# An antibody Fv against L-rhamnose mutarotase

A tryptophan on a helix of *Enterococcus faecalis* L-rhamnose mutarotase marked this binding site. It belonged to a largely nonpolar patch, bordered by a proline-containing loop and several charged side chains.

Target sequence: MIKKAFCMQVYPDQHAEYQRRHEKLWPEMRQMLKEHGAIKYQIFLNPETSTLFGYLEIEDEARWEQIALTPINQKWWNYMEDIMETNPDCSPMTAELKKVFEL

Starting Fv: VH: QVQLVQSGAEVKKPGSSVKVSCKASGYTETSLRVSWVRQAPGQGLEYLGIIRSKTGRENYNEKFKGRVTITADKSTSTAYMELSSLRSEDTAVYYCARNGPIKLDEGFFFDVWGQGTMVTVSS VL: DVVMTQSPLSLPVTLGQPASISCRSSQSLTSPFGYRQHYWFQQRPGQSPRRLIYKILGRDSGVPDRFSGSGSGTDFTLKISRVEAEDVGVYYCMQFLKKSLTFGQGTKLEIK

A model of the two together, with the target as the first chain:
Amino acid sequence: MIKKAFCMQVYPDQHAEYQRRHEKLWPEMRQMLKEHGAIKYQIFLNPETSTLFGYLEIEDEARWEQIALTPINQKWWNYMEDIMETNPDCSPMTAELKKVFEL
Amino acid sequence: QVQLVQSGAEVKKPGSSVKVSCKASGYTETSLRVSWVRQAPGQGLEYLGIIRSKTGRENYNEKFKGRVTITADKSTSTAYMELSSLRSEDTAVYYCARNGPIKLDEGFFFDVWGQGTMVTVSS
Amino acid sequence: DVVMTQSPLSLPVTLGQPASISCRSSQSLTSPFGYRQHYWFQQRPGQSPRRLIYKILGRDSGVPDRFSGSGSGTDFTLKISRVEAEDVGVYYCMQFLKKSLTFGQGTKLEIK
């Protein structure tokens, strides 16, 4: 099992819309994540800074690395582009976090 | 077939501005995504920024923020790059390059390049 | 900013022989979503750049199969299995990550 933590940024006026889109996650997107080894995936928002904190547990790195090539993931990234900071190709702009403690 | 045709060479004085155009032909996309890259004589490539016409959002190389403005006119399929407060070190060939549509197994960045526009800044 | 360092900067090669160009990034190009953030471009003398390799491994349409890309993390390689006269030019690696899109310094390939 592999653990990943990272930050993203939602636009300040789009907090509620970010949550709404994830509450209504497309069934095909959910299925794709599970097929590529997602065990746990949680996203937290700091409403003061509009910073998103993602925590992810996956079964296998190589299988997980294939999600970016799936049509449904590319559609999801394009769908999310208008409410969050993205790279020019619509992928989320991320900062990886260093684990400094685990109980 | 997508082609990018840029405006002609320019000679400018220090402190002035230059605006380079980049017209896309054969373009069937609903959004125009054009990046700008420059190359000083005998030097490497340097990214300036991108405009995404779908959202109107720009992304600029921090080095040029405040001096560069990238715009697009979807009705004419033309992108523009304006660089202000020109210095002699801004002498370069300025390229526009298309960012392609996001597709499953294709690359996004710089799939088609314009011919380049020489901008010379001298007193 | 992520710095891309190419090696060698000058690469004289005998026609018909293999060539290899290294590109190292100052930060890992791995992302939490598994996407591949590395490209190769070719600029022949007097021409605009053209894309050769996208997303580390993908070869653009019209690019000969003697060109191949590989790598992960911080280390990336462009290989030409048999150099031809038309391959003369400057080769650039590129990445886009963390609000940064940067090119390597370029590698000039010449026939000796």

The structures were predicted and every outcome was inferred from them; nothing was measured. Antibody residues are labelled HC (heavy chain) or LC (light chain), and unlabelled residues belong to the target. Numbering runs sequentially along each chain.

In the starting model, the tryptophan, Trp77, met LC Phe33 and LC Tyr35 of CDR-L1. HC Phe108 and HC Phe109 covered Pro88, while HC Arg33 and HC Arg52 formed salt bridges with Glu81. Each mutant was made from, and compared with, the best design so far, called the incumbent.

## LC Lys99→Arg

LC Lys99→Arg probably reduced predicted binding and was not kept. The lysine had rested against Met93. Arginine retained the charge in a broader group, but could not be placed reliably, so the cause remained uncertain.

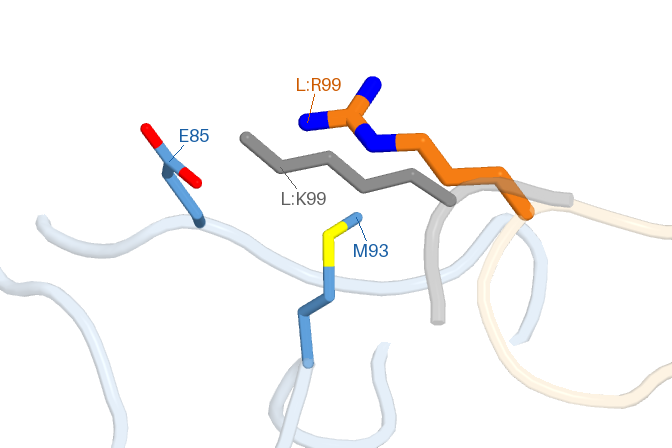
LC Lys99→Arg, with the old side chain in gray, the new in orange, and target Glu85 and Met93 in blue. Each close-up shows one of several predicted models, with close polar atoms joined by dashes; the text follows the consensus of the predictions, so the two can differ.

## HC Leu104→Glu/LC Tyr35→Ala

The HC Leu104→Glu/LC Tyr35→Ala mutant scored far above the starting design and became the incumbent. In CDR-H3, leucine had lain against Pro71, whereas glutamate only grazed Pro71 and Lys75. The tyrosine had contacted Ala68, Trp77 and Ser91 and hydrogen-bonded to Asn87 and the Pro92 backbone; alanine merely brushed the first three.

These diminished contacts did not explain the gain. Relief of crowding or a negative charge near Lys75 may have helped, but neither mutation could be credited separately.

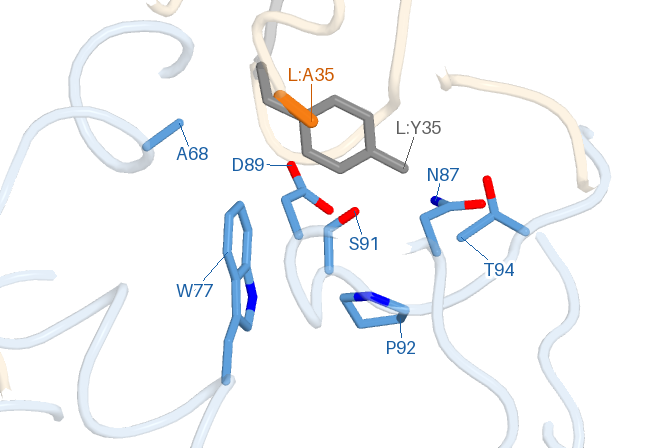
LC Tyr35→Ala among target residues including Ala68, Trp77, Asn87 and Ser91.

## HC Asp105→Gly

Predicted binding was essentially unchanged by HC Asp105→Gly, and the incumbent stayed. Neither residue engaged the target consistently, suggesting that this CDR-H3 side chain contributed little in this design.

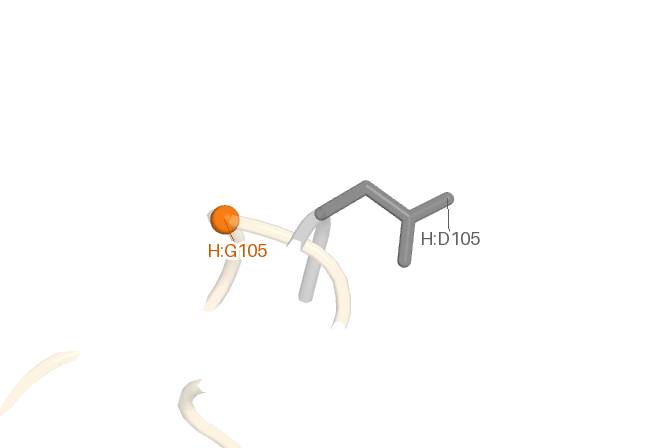
HC Asp105→Gly, with no target residue near enough to draw.

## LC Ala35→Ser

LC Ala35→Ser was predicted to be tolerated, without gain, so alanine remained. Serine replaced faint contacts around Trp77 with a hydrogen bond to Asp89. Such a bond may only repay the cost of taking its partners out of water.

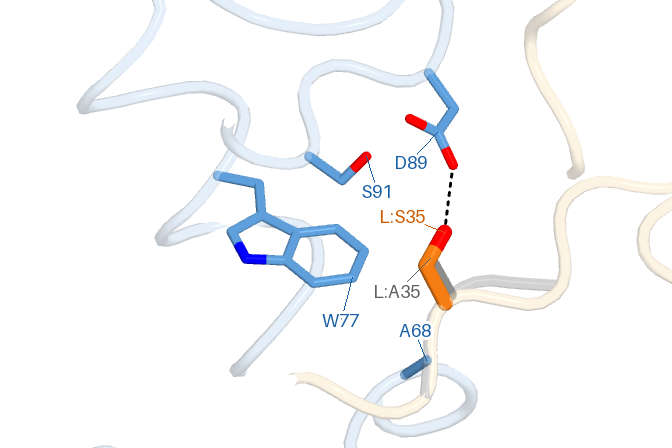
LC Ala35→Ser with target Ala68, Trp77, Asp89 and Ser91.

## LC Phe96→Tyr

The LC Phe96→Tyr mutant scored below the incumbent and was dropped. In CDR-L3, phenylalanine had covered Pro88 and Asp89, whereas tyrosine met Asn87 and Pro88. Its hydroxyl found no hydrogen-bond partner on the target and may have been costly to accommodate.

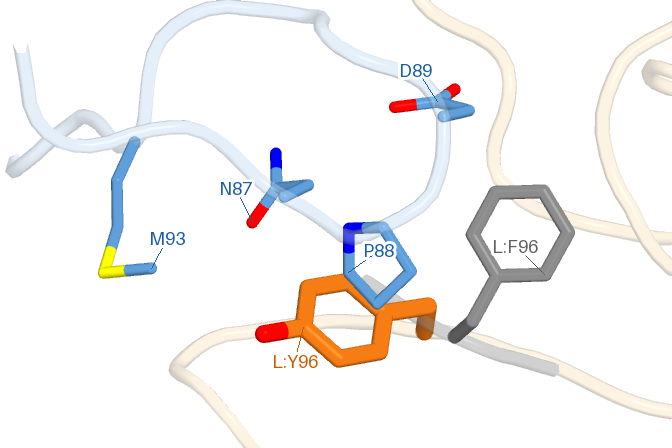
LC Phe96→Tyr beside target Asn87, Pro88, Asp89 and Met93.

## HC Ser31→His

HC Ser31→His scored about level with the incumbent and was not adopted. Neither the small hydroxyl nor the larger imidazole made lasting contact from this CDR-H1 position, and the changes elsewhere had no evident net effect.

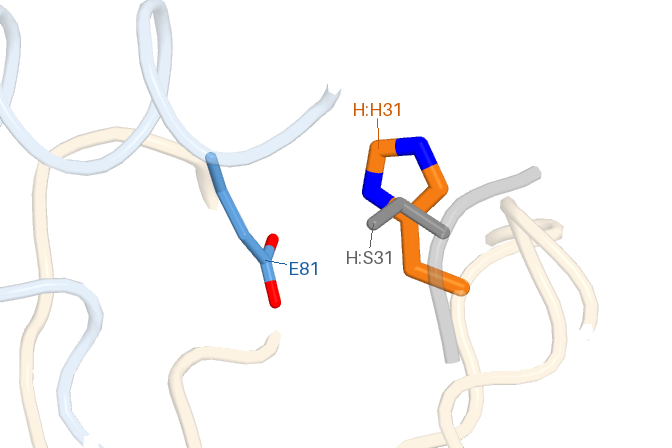
HC Ser31→His near target Glu81.

## LC Arg36→Phe

With LC Arg36→Phe, predicted binding stayed much the same, and arginine was retained. This CDR-L1 position exchanged contact with Leu69 for contact with Glu65, which suggested that its positive charge was dispensable.

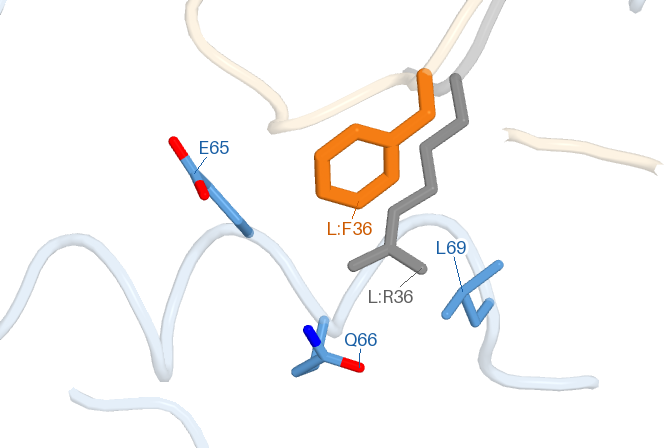
LC Arg36→Phe with target Glu65, Gln66 and Leu69.

## HC Arg52→Ser/LC Arg36→Leu

The pair HC Arg52→Ser/LC Arg36→Leu was predicted to be tolerated, but did not displace the incumbent. In CDR-H2, a serine hydrogen bond to Glu81 replaced the salt bridge to that residue and a hydrogen bond to the Thr86 backbone. LC Leu36 failed to keep the Leu69 contact.

The Fv also shifted, bringing HC Thr55 and HC Arg57 to Glu81 and HC Asn59 to Pro88, which may have offset the losses.

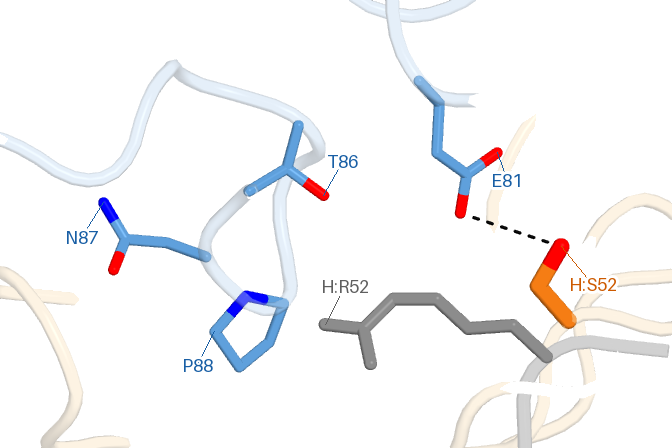
HC Arg52→Ser with target Glu81, Thr86, Asn87 and Pro88.

## HC Phe109→Ala

HC Phe109→Ala greatly improved predicted binding and was carried forward. Alanine still reached Pro88, as the ring had. Elsewhere, LC Phe33 regained contact with Trp77, while HC Arg33 lost its packing against Glu81. A methyl group apparently sufficed beside the proline, and removing the ring may have let the loops settle more favorably.

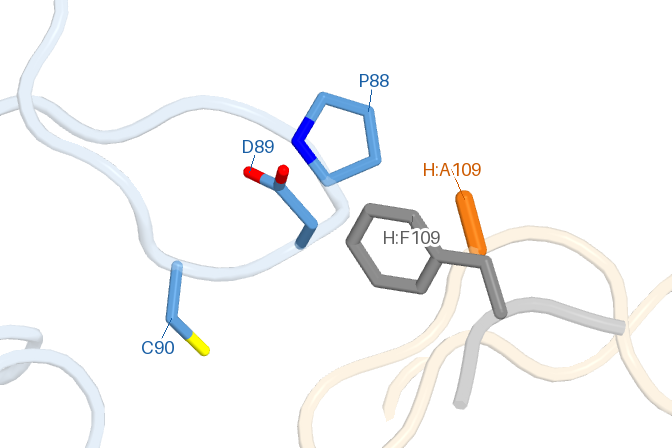
HC Phe109→Ala beside target Pro88, Asp89 and Cys90.

## HC Lys103→Asp/LC Pro32→Val

Together, HC Lys103→Asp/LC Pro32→Val were predicted to be damaging and were discarded. Lysine had skimmed Asn78, while aspartate made no regular contact. Valine kept proline's contacts with Phe6 and Glu96 and its backbone hydrogen bond to Trp64, but lost Thr94.

Salt bridges from HC Arg57 to Asp13 and from HC Glu104 to Lys75 also disappeared. This mutant alone could not show which mutation was responsible.

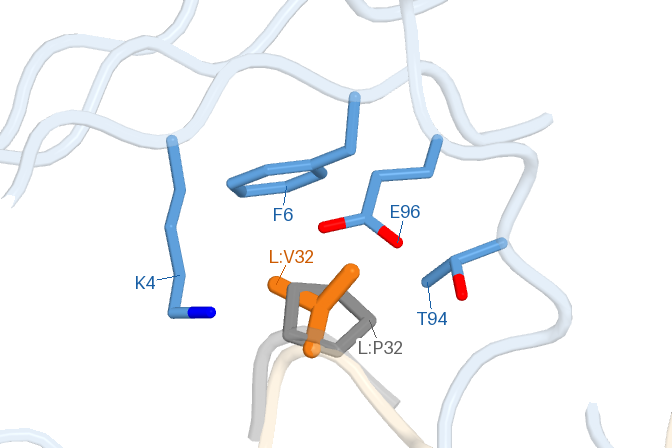
LC Pro32→Val in the double mutant, with target Lys4, Phe6, Thr94 and Glu96.

## LC Pro32→Val

On its own, LC Pro32→Val scored below the incumbent, so proline stayed. The Thr94 contact was again lost, and new contacts from neighboring residues to Trp64 and Trp77 did not compensate. Proline's ring probably both fitted the target's strands and restrained CDR-L1 in a way that a branched side chain could not.

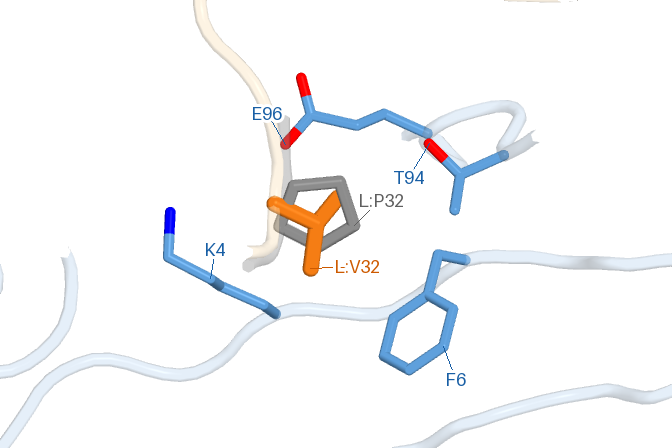
LC Pro32→Val alone, with target Lys4, Phe6, Thr94 and Glu96.

## HC Glu104→Gln

Predicted binding was reduced by HC Glu104→Gln, which was rejected. In the incumbent, glutamate now lay along Lys75, formed a salt bridge with it, and hydrogen-bonded through its backbone to Asn78. Glutamine held none of these contacts, and neighboring CDR-H3 residues let go of Pro71 and Asn78. Since the side chains are similar in size, the charge probably anchored the loop.

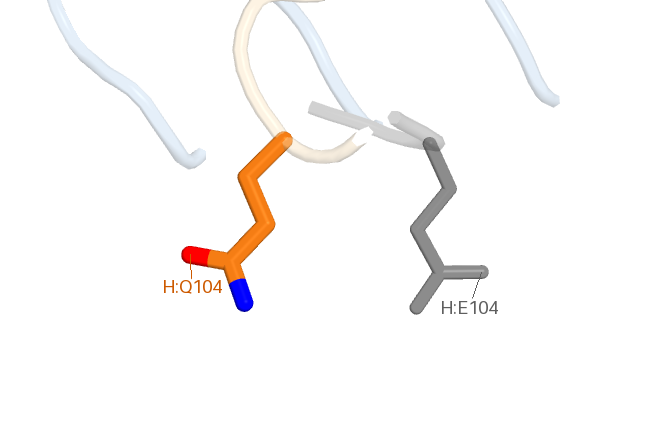
HC Glu104→Gln, with the old binder laid onto the new pose and no target residue near enough to draw.

## HC Asp105→Gly in the HC Ala109 background

This time HC Asp105→Gly scored below the incumbent, and aspartate was kept. It had come to rest against Pro71, a contact that glycine lost, along with the HC Glu104–Lys75 and HC Arg57–Asp13 salt bridges. Glycine's flexibility may have loosened a loop that was now engaged, giving a cost to a formerly neutral mutation.

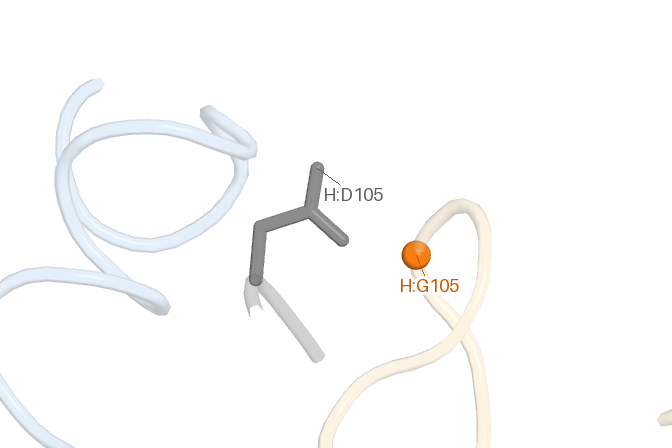
HC Asp105→Gly, with the old binder superimposed on the new pose and no target residue within drawing range.

## LC Gln37→Thr

LC Gln37→Thr was predicted to be slightly advantageous, and the mutant became the incumbent. Glutamine had made only glancing contact with Asn87 and Ser91, and the shorter threonine had no persistent partner on the target. No new contact accounted for the small gain.

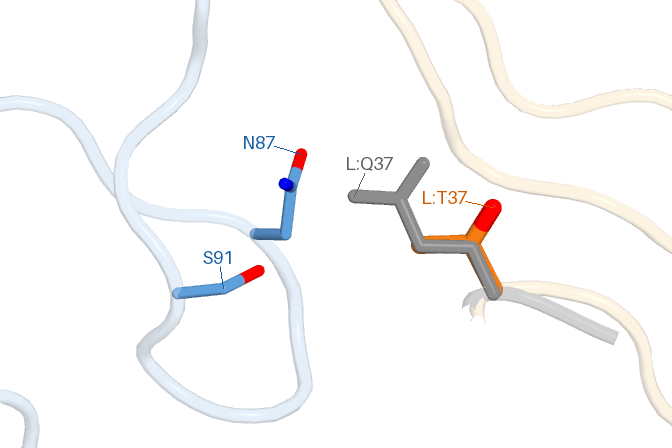
LC Gln37→Thr near target Asn87 and Ser91.

## LC Pro32→Ile/LC Phe96→Tyr

LC Pro32→Ile/LC Phe96→Tyr slightly reduced predicted binding, leaving the incumbent in place. Isoleucine, like valine, lost Thr94. Tyrosine preserved the ring's contacts with Asn87, Pro88 and Asp89 and added a hydrogen bond to Asp89.

CDR-H3 gained contacts with Asn78, Pro88 and Cys90, but the HC Arg52–Glu81 and LC Lys99–Glu85 salt bridges broke. The effects of the two mutations could not be separated.

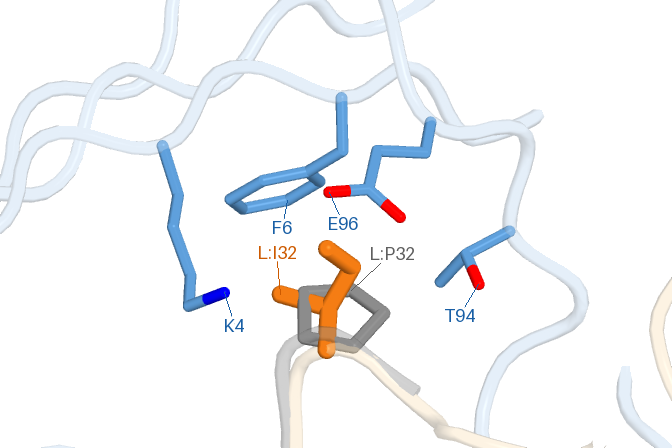
LC Pro32→Ile with target Lys4, Phe6, Thr94 and Glu96.

## The resulting design

The best design combined HC Leu104→Glu/HC Phe109→Ala/LC Tyr35→Ala/LC Gln37→Thr. It scored far above the start, and its interface was predicted with confidence.

Final Fv: VH: QVQLVQSGAEVKKPGSSVKVSCKASGYTETSLRVSWVRQAPGQGLEYLGIIRSKTGRENYNEKFKGRVTITADKSTSTAYMELSSLRSEDTAVYYCARNGPIKEDEGFAFDVWGQGTMVTVSS VL: DVVMTQSPLSLPVTLGQPASISCRSSQSLTSPFGARTHYWFQQRPGQSPRRLIYKILGRDSGVPDRFSGSGSGTDFTLKISRVEAEDVGVYYCMQFLKKSLTFGQGTKLEIK

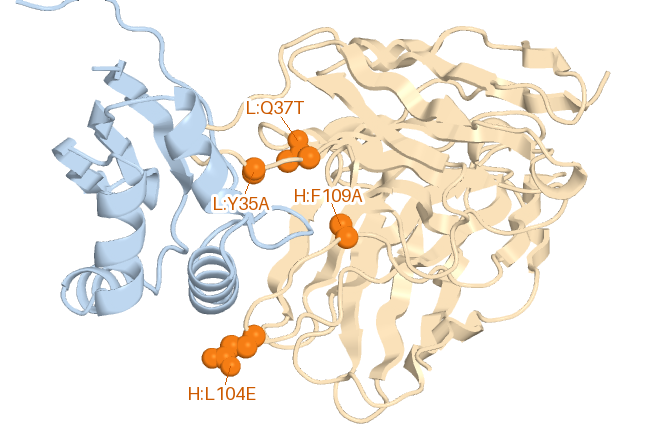
The final complex, with the target in pale blue, the binder in pale orange, and the mutated side chains as orange spheres.

## What the predictions favored

At the nonpolar patch, the predictions favored proline at LC 32, against Phe6, Thr94 and Glu96. The aromatic LC Phe33, never itself varied, nestled among Phe6, Met8, Tyr41, Ile67, Trp77, Pro92 and Thr94. Around Pro88, the preferred residues were phenylalanine at LC 96 and a small alanine at HC 109. Alanine and serine served about equally at LC 35, and threonine had a slight edge over glutamine at LC 37.

The helix bearing Pro71 and Lys75 was best matched by the acidic HC Glu104 and HC Asp105. Basic residues met Asp13, Glu81 and Glu85, although HC Arg52 was replaceable in a double mutant.

The changes to avoid, by these predictions, were branched replacements for LC Pro32, tyrosine alone at LC 96, a phenyl ring at HC 109 and probably arginine at LC 99. Once CDR-H3 had engaged the helix, it was also costly to remove the charge at HC 104 or to place glycine at HC 105.